# Fitting a nanobody to a Shimia VOC family protein

The site on this target, a VOC family protein from an unclassified Shimia, mixes hydrophobic side chains and small polar groups on strands with loops rich in acidic residues. A binder has to cover the nonpolar surface while replacing the hydrogen bonds that buried polar groups once made with water. All structures and binding outcomes here are computed, not measured.

Target sequence: MALAALTNIITLSISVSDRHASAAWFEEKLGFTLRYHLDDVGWSELNTKTDGVILGMGEQAEPKPGNCVPVFGVEDMEAARSALEAANVRFDGPTQEIPEMVKLATFYDPDNNAFMLAQDLSSQ

Starting nanobody: QVQLVESGGGLVQAGGSLRLSCAASGFTISRLQMYWYRQAPGKEREWVAAIDSSGSSTEYADSVKGRFTISRDNAKNTVYLQMNSLKPEDTAVYYCYVPFFQPYWGQGTQVTVSA

Predicted starting complex, target first:
């Protein structure tokens, strides 16, 4: 029984030191293709070779190994978050909203691995 | 190249005030909600305050409501935390935070409130 209604999209979110260089690296080594760069917020996305799987890249000066966070798509952030919190799933602060782009929320499993939910707002 | 740098911490007596700053570089905060968290020794990091992209909507943890004020200056790419009526239990390292797909944490600034 699923408490949260997920979409068929997952974003694998990593932090890199140079998003443009990493995009070129993934294109050359793994055949990924650019979806877009959003330089003013430090975010880039690549299509992977797997349908429904996106590689997203944030940018930090010293990214730490093992920094990947899986991001699960939802159509209704409030409903998904409410259902998971009622089941005692721990969330990290309030839902972040970037208007006309996305709602984001971070939650943890019992071993404190971090995951996120994302609601796409760009088509509204 | 994304960096968040907190400053303004220090030692203060109970009842006193401090103003923390968080300067962002390598990205523009004007489209992002910004957050303050804190971590006391031996405890988990806890959320303190949030501010929307325009500065028109703010939220606070119950433990700090009425005493702390979050603000932002988008032209300076900076977020602030005004902390009034400080108590010893406010002693912690304070972090600014932006959870845009990848969490961007600052290095933290120490606040110590003596009785």
């Amino acid at each position: 029984m699923a408490l949260a209604a997920l979409t068929n999209i997952i974003t694998l979110s990593i932090s890199v030191s140079d998003r443009h260089a990493s995009a070129a690296w993934f294109e050359e080594k793994l055949g990924f293709t650019l979806r877009y760069h959003l330089d003013d917020v430090g975010w880039s996305e690549l299509n992977t070779k797997t349908d429904g799987v996106i590689l997203g890249m944030g940018e930090q000066a010293e990214p730490k190994p093992g920094n990947c966070v899986p991001v699960f798509g939802v159509e209704d952030m409030e409903a998904a978050r409410s259902a998971l919190e009622a089941a005692n799933v721990r969330f990290d602060g309030p839902t972040q909203e970037i208007p006309e782009m996305v709602k984001l929320a971070t939650f943890y499993d019992p071993d404190n691995n971090a995951f996120m939910l994302a609601q796409d707002l760009s088509s509204q | 190249q994304v960096q968040l740098v907190e400053s303004g911490g220090g030692l203060v007596q109970a009842g006193g005030s401090l103003r923390l700053s968080c300067a962002a570089s390598g990205f523009t905060i004007s489209r992002l909600q910004m957050y303050w968290y804190r971590q006391a020794p031996g405890k988990e990091r806890e959320w303190v305050a949030a501010i929307d992209s325009s500065g028109s909507s703010t939220e606070y943890a119950d433990s700090v409501k009425g005493r702390f004020t979050i603000s932002r200056d988008n032209a300076k790419n900076t977020v602030y935390l005004q902390m009034n009526s400080l108590k010893p239990e406010d002693t912690a390292v304070y972090y600014c935070y932006v959870p845009f797909f990848q969490p961007y944490w600052g290095q933290g600034t120490q606040v110590t409130v003596s009785a």

Residues are numbered sequentially along each chain, not by an antibody scheme. Each trial alters the baseline, meaning the best design so far, and is compared with it.

## 1. T28K

If T28K goes into the binder, is the predicted complex more or less stable? About equally stable. T28, in CDR1, makes a backbone-to-backbone hydrogen bond with target D40, whereas lysine finds no lasting partner despite the acidic loop nearby. CDR3 also loses contacts with target S13 and Q60. These losses do not explain the even result, and threonine stays.

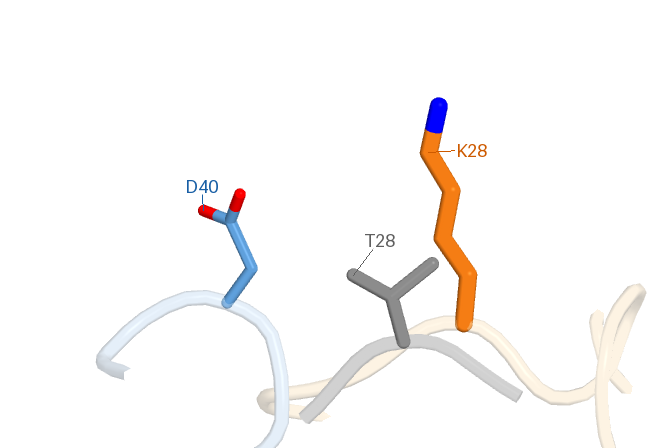
T28K beside target D40, with the old side chain gray, the new one orange and the target's residues blue. Here and below, any dashes link polar atoms that lie close in one sampled model; the description keeps to bonds found in a majority of the models.

## 2. F27G

How is F27G expected to affect the interaction? It likely makes no difference. The CDR1 phenylalanine only grazes target D40 and V41, so its ring may contribute little. The glycine variant cannot be placed reliably, however, which leaves that reading uncertain. The baseline keeps F27.

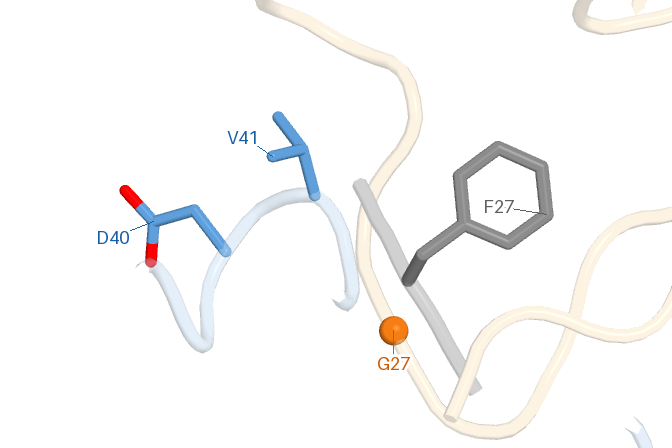
F27G beside target D40 and V41.

## 3. Q102T

Can Q102T be regarded as beneficial for engaging the target? No, it is predicted to be detrimental. Q102, in CDR3, hydrogen bonds to target S13 and the backbone of N67, and lies against S13, I14, S15 and G58. Threonine is also polar, but is shorter and branched, so it probably cannot span this network. No dependable model of the variant confirms that, and glutamine stays.

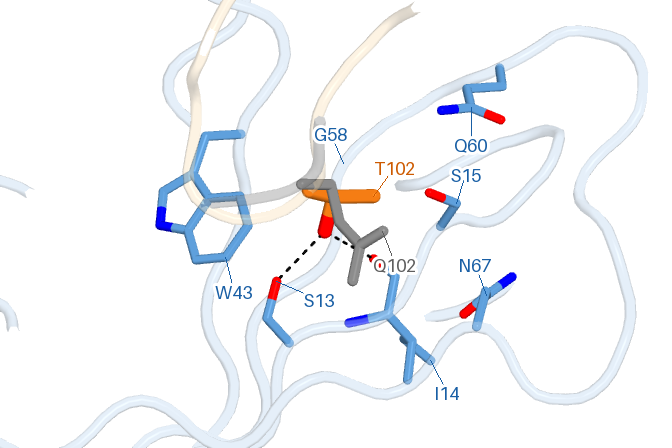
Q102T among target S13, I14, S15, G58 and N67.

## 4. P103F

Is P103F bad news for predicted binding? No, it is good news. The CDR3 proline offers a backbone hydrogen bond to target Q60. Phenylalanine gives that up and settles against target V69, T106, A114 and M116, a largely nonpolar strand surface whose burial plausibly outweighs the lost bond. Elsewhere, binder L32 gains contact with target V41, and binder Q102 stops packing against target S13. P103F joins the baseline.

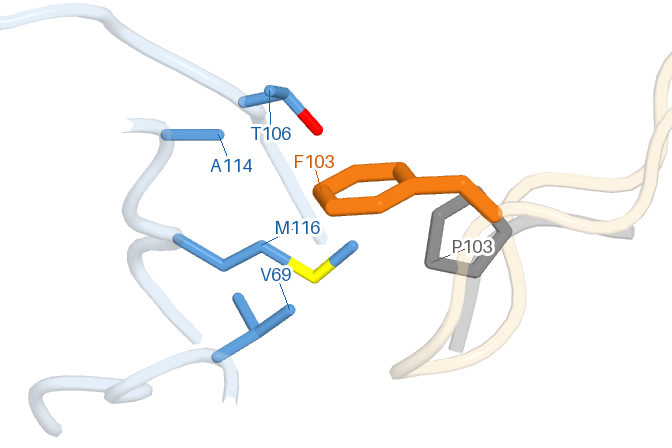
P103F with target V69, T106, A114 and M116.

## 5. L32M

Should we worry that L32M might wreck binding? No, it is predicted to enhance it greatly. In CDR1, leucine touches target V41 and I98, while methionine keeps only V41. Around it, binder R31 reaches target I98, binder Q33 bonds to the backbone of target T95, and binder A50 meets target P94, although binder P99 stops packing against target Q96. The flexible, unbranched methionine may let the surrounding interface settle better. L32M is carried forward.

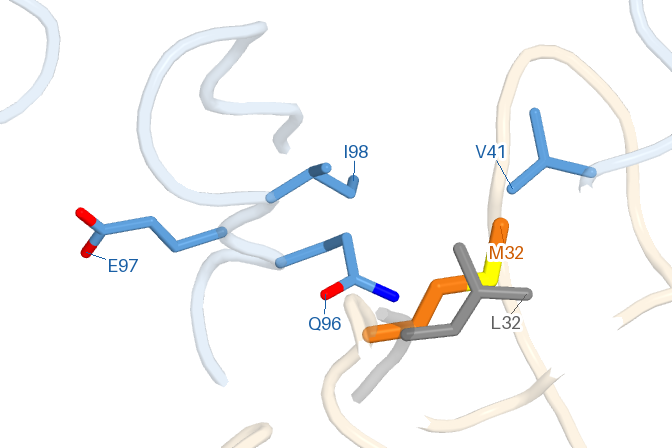
L32M with target V41, Q96, E97 and I98.

## 6. E59D/F101D

With E59D/F101D in the binder, is the modelled complex more or less stable? Far less stable. Binder E59, in CDR2, rests on target P94. Binder F101, in CDR3, nestles among target W43, V71, V102 and L104 while its backbone bonds to target S13. Putting a charge in that hydrophobic pocket is a likely cost, but the variant has no reliable placement and this trial cannot separate the changes. Neither is kept.

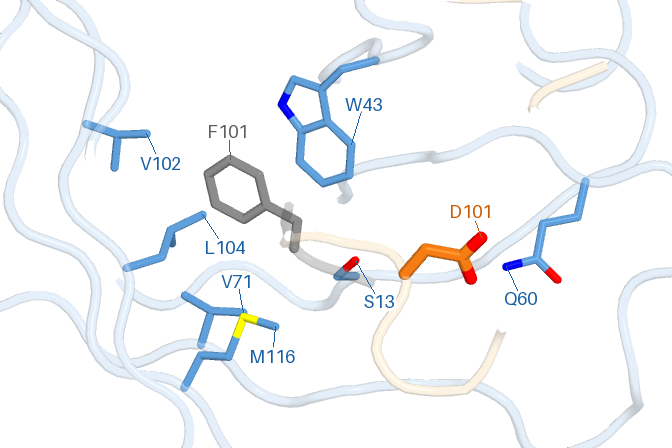
F101D laid onto the baseline's pose, with target S13, W43, V71, V102 and L104.

## 7. Y35S

How does Y35S alter the predicted interaction? It weakens it greatly. Y35, in CDR1, lies against target P94 and Q96 and hydrogen bonds to their backbone. Serine retains a hydroxyl but makes no consistent contact, presumably because it lacks both the ring's surface and its reach. Tyrosine stays.

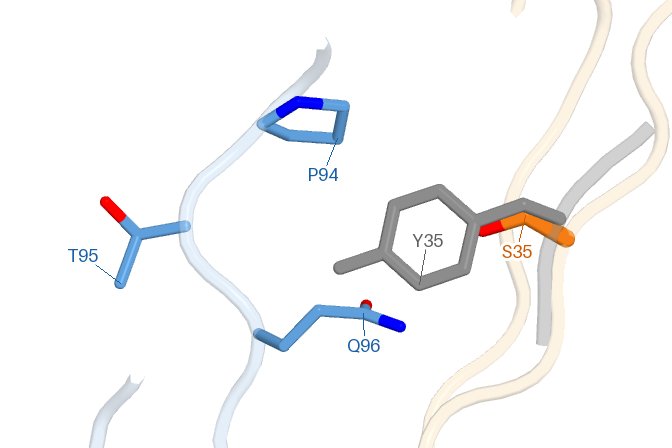
Y35S beside target P94, T95 and Q96.

## 8. Y35F

Does Y35F count as beneficial for engagement? No, it is computed to be highly detrimental. The ring still meets target P94 and Q96, but the hydrogen bonds vanish with the hydroxyl. The contacts gained in trial 5 also disappear, while others form, including a bond from binder Q33 to the backbone of target E97. Together with Y35S, this suggests that the position needs both ring and hydroxyl. The baseline stands.

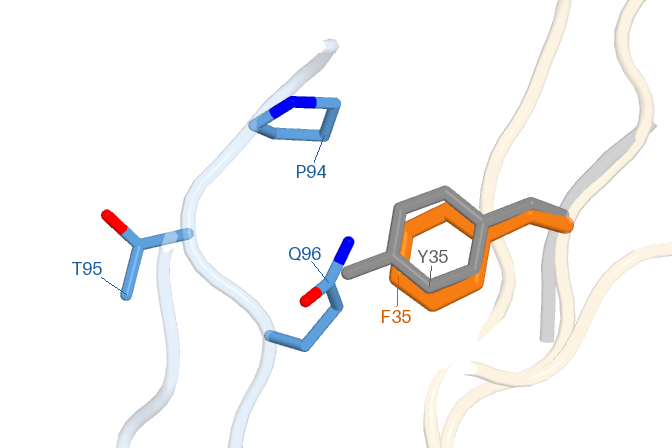
Y35F beside target P94, T95 and Q96.

## 9. Y97R

Is Y97R bad news for binding? Yes, the prediction is much worse. Y97, at the base of CDR3, only brushes target D92 and T106. Arginine forms a salt bridge with D92, and binder E44 pairs with target R90. Yet binder Q1 loses contact with target Q60, binder V2 its backbone bond to target E59, and binder R31 its contact with target I98. The new charge pairs may come at the price of fit elsewhere, and the change is dropped.

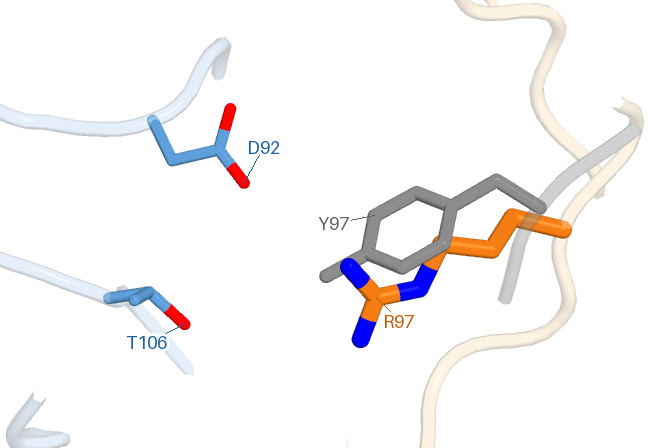
Y97R with target D92 and T106.

## 10. M32L/P99I

Is there reason to fear that M32L/P99I harms binding? Yes, binding is predicted to worsen sharply. In CDR3, isoleucine keeps proline's backbone bond to target Q96 and adds packing against Q96 and M116. Leucine regains target I98, but binder R31 loses it, and binder Y35 loses its bond to target Q96. Undoing trial 5 could account for the decline, so the effect of P99I alone is unknown. Neither change is kept.

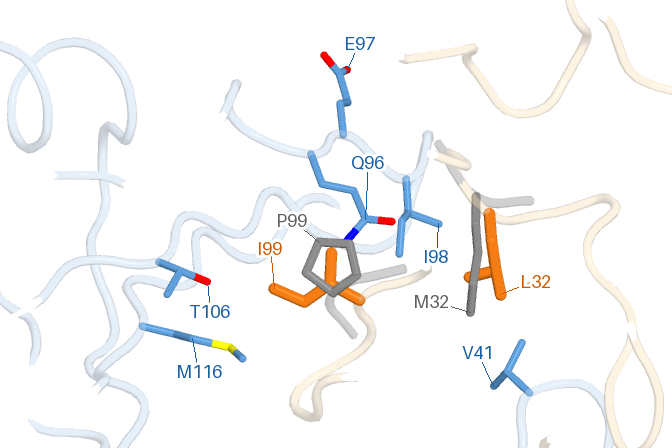
M32L/P99I with target V41, Q96, I98 and M116.

## 11. A50V/F101Y

If A50V/F101Y goes in, is the predicted complex more or less stable? More stable. Valine in CDR2 touches target P94, as alanine does. Tyrosine in CDR3 preserves the backbone bond to target S13 and the packing with W43, V71, V102 and L104. Binder E59 leaves target P94. Slightly larger side chains may fill space better, but the contacts do not explain the gain, and neither change can be credited alone. Both enter the baseline.

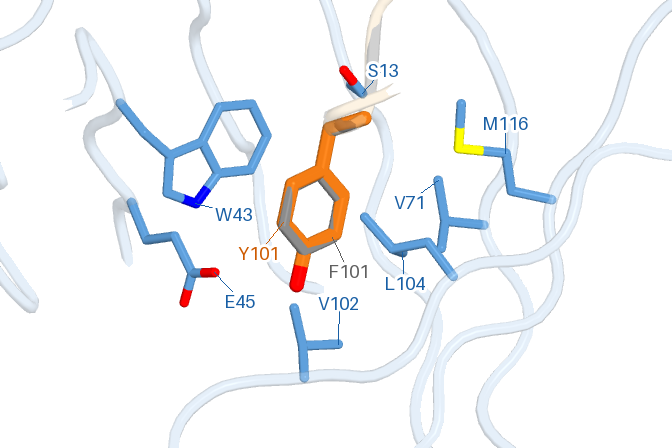
F101Y among target S13, W43, E45, V71, V102 and L104.

## 12. Y104M

What does Y104M do to the modelled interaction? It weakens it severely. The CDR3 tyrosine leans on target Q60, whereas methionine only skims target E59 and Q60. Binder Q1 also loses target Q60 and A61, and binder V2 trades its backbone bond to target E59 for simple packing. The ring may help hold the binder's N-terminus against this stretch. Y104 remains.

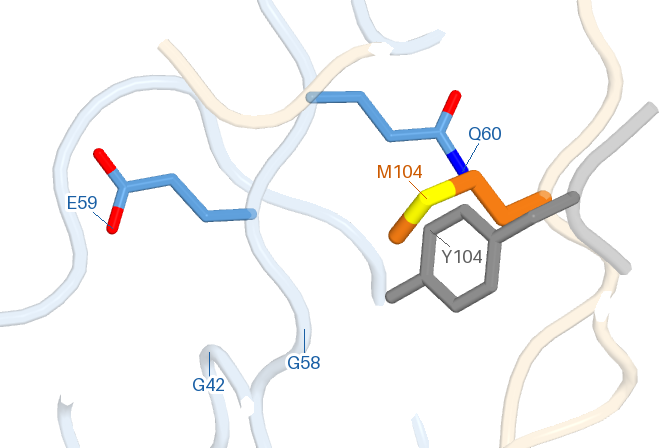
Y104M with target G42, G58, E59 and Q60.

## 13. V98L

Can V98L be called beneficial for engagement? No, it is predicted to be inconsequential. Valine and leucine at this CDR3 position both make only glancing contact with target Q96, so the extra carbon apparently finds nothing useful to cover. The baseline keeps valine.

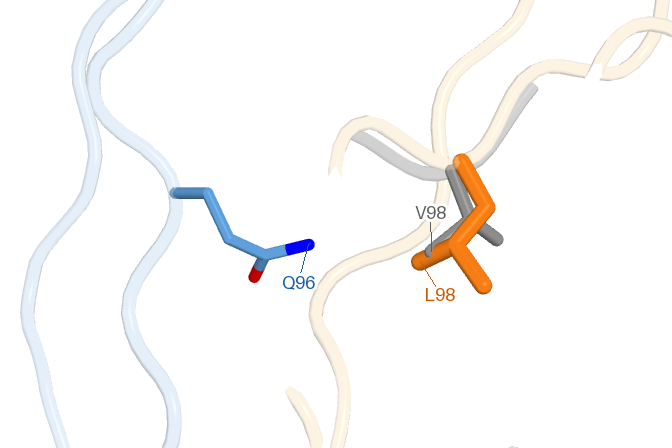
V98L beside target Q96.

## 14. Y101D

Is Y101D bad news for predicted binding? Yes, very bad news. Aspartate replaces the ring lying among target W43, V71, V102 and L104 with a short, charged group that is costly to bury. No trustworthy arrangement emerges for the variant, but this single change supports the suspicion raised in trial 6. Tyrosine stays.

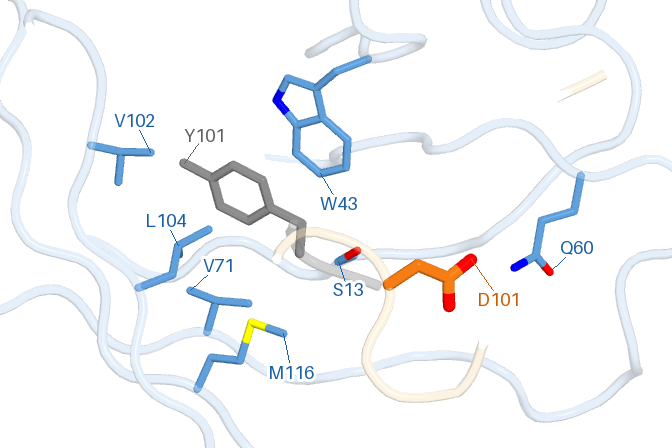
Y101D laid onto the baseline's pose, with target S13, W43, V71, V102 and L104.

## 15. G26Y/Y101A

Should we worry about binding with G26Y/Y101A? Yes, it is expected to be far worse. G26, in CDR1, hardly reaches target D39, and the model cannot say where a tyrosine there would sit. Alanine at binder position 101, also unreliably placed, would presumably leave the pocket by target W43 largely empty. Either change could contribute, and both are dropped.

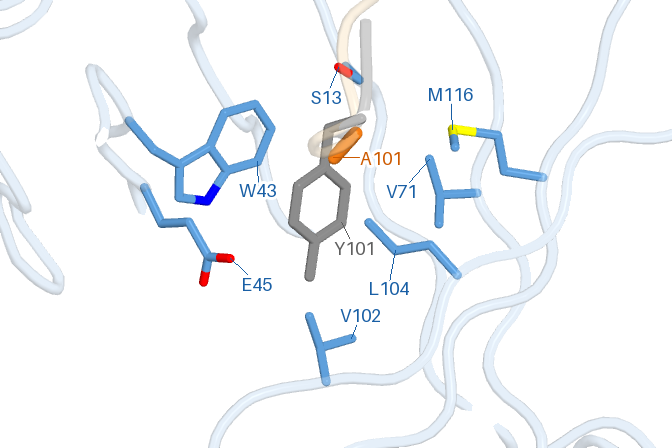
Y101A with target S13, W43, V71, V102 and L104.

## 16. P99Q

With P99Q in the binder, is the computed complex more or less stable? Less stable. Glutamine keeps the backbone bond to target Q96, adds packing there and hydrogen bonds to target T106, while binder Y37 gains a bond to the backbone of target D92. Added contacts do not explain a loss. Proline's rigidity may help shape CDR3, which would also fit trial 10. P99 is retained.

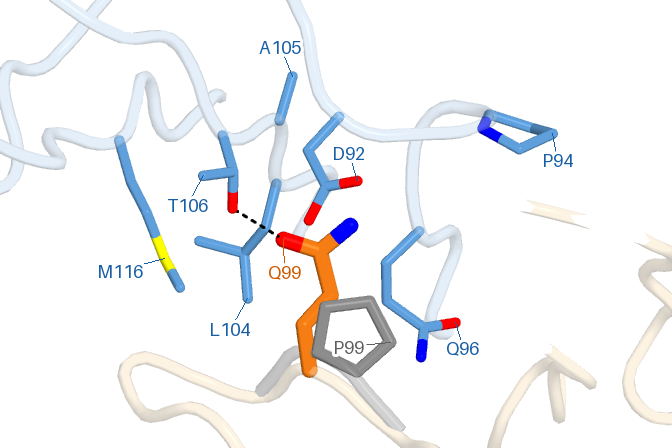
P99Q with target D92, Q96, T106 and M116.

## 17. Y101S

How is Y101S predicted to affect the interaction? It weakens it greatly. Serine keeps a hydroxyl but has no ring to lay against target W43, V71, V102 and L104, and the variant's position on the target is uncertain. Since serine is neutral, charge is probably not the only problem with aspartate here: lost hydrophobic bulk seems to matter too. The baseline is unchanged.

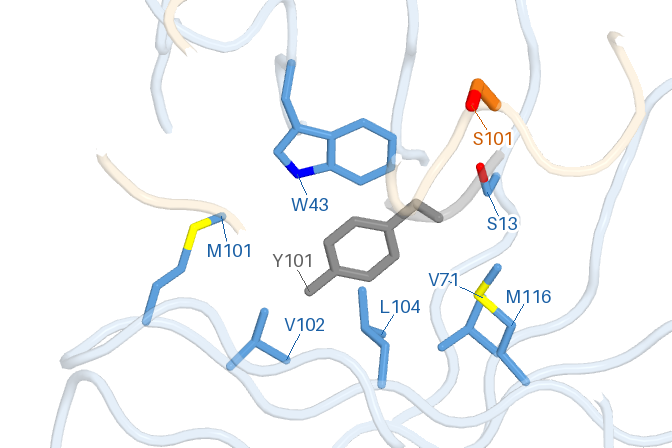
Y101S laid onto the baseline's pose, with target S13, W43, V71, V102 and L104.

## 18. T28N/Y101D

Is T28N/Y101D beneficial for engaging the target? No, it is predicted to be strongly detrimental. In the baseline, binder T28 bonds through its backbone to target D40, and binder Y101 occupies the hydrophobic pocket. Neither replacement can be located with confidence. Y101D alone causes a large decline in trial 14, so T28N evidently fails to rescue it, though its own effect is unknown. Neither is kept.

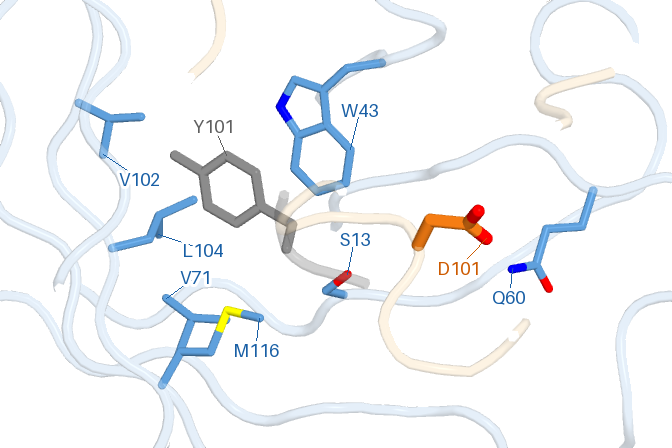
Y101D laid onto the baseline's pose, with target S13, W43, V71, V102 and L104.

## What this target wants from a binder

The best design carries L32M/A50V/F101Y/P103F. It is predicted to bind far better than the starting nanobody, and its interface is modelled with confidence.

Final sequence: QVQLVESGGGLVQAGGSLRLSCAASGFTISRMQMYWYRQAPGKEREWVAVIDSSGSSTEYADSVKGRFTISRDNAKNTVYLQMNSLKPEDTAVYYCYVPFYQFYWGQGTQVTVSA

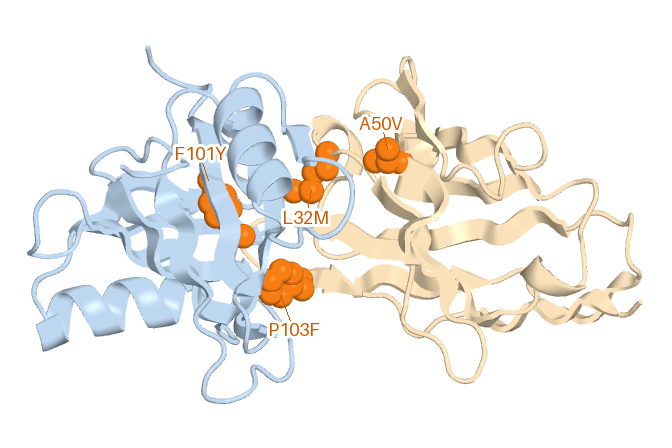
The whole final complex, with the target pale blue, the binder pale orange and the side chains that differ from the start as orange spheres.

The predictions favor aromatic CDR3 side chains on the target's nonpolar strand surfaces: tyrosine or phenylalanine at binder position 101 against target W43, V71, V102 and L104, and phenylalanine at binder position 103 against target V69, T106, A114 and M116. In the same loop, they prefer glutamine at 102 for its polar reach, proline at 99, and tyrosine at 97 and 104.

In CDR1, they favor methionine over leucine at 32, and tyrosine at 35, where both ring and hydroxyl meet target P94 and Q96. Valine at binder position 50 is supported only together with F101Y. Binder F100's hydrophobic packing and binder R31's salt bridge to target D40 are part of the modelled interface but remain untested, while T28K, F27G and V98L make little predicted difference.

The predictions disfavor small or charged residues at binder position 101, removing either ring or hydroxyl at 35, and changes that loosen the binder's N-terminus from target E59 and Q60. An added salt bridge or hydrogen bond is no guarantee of better predicted binding, as Y97R and P99Q show.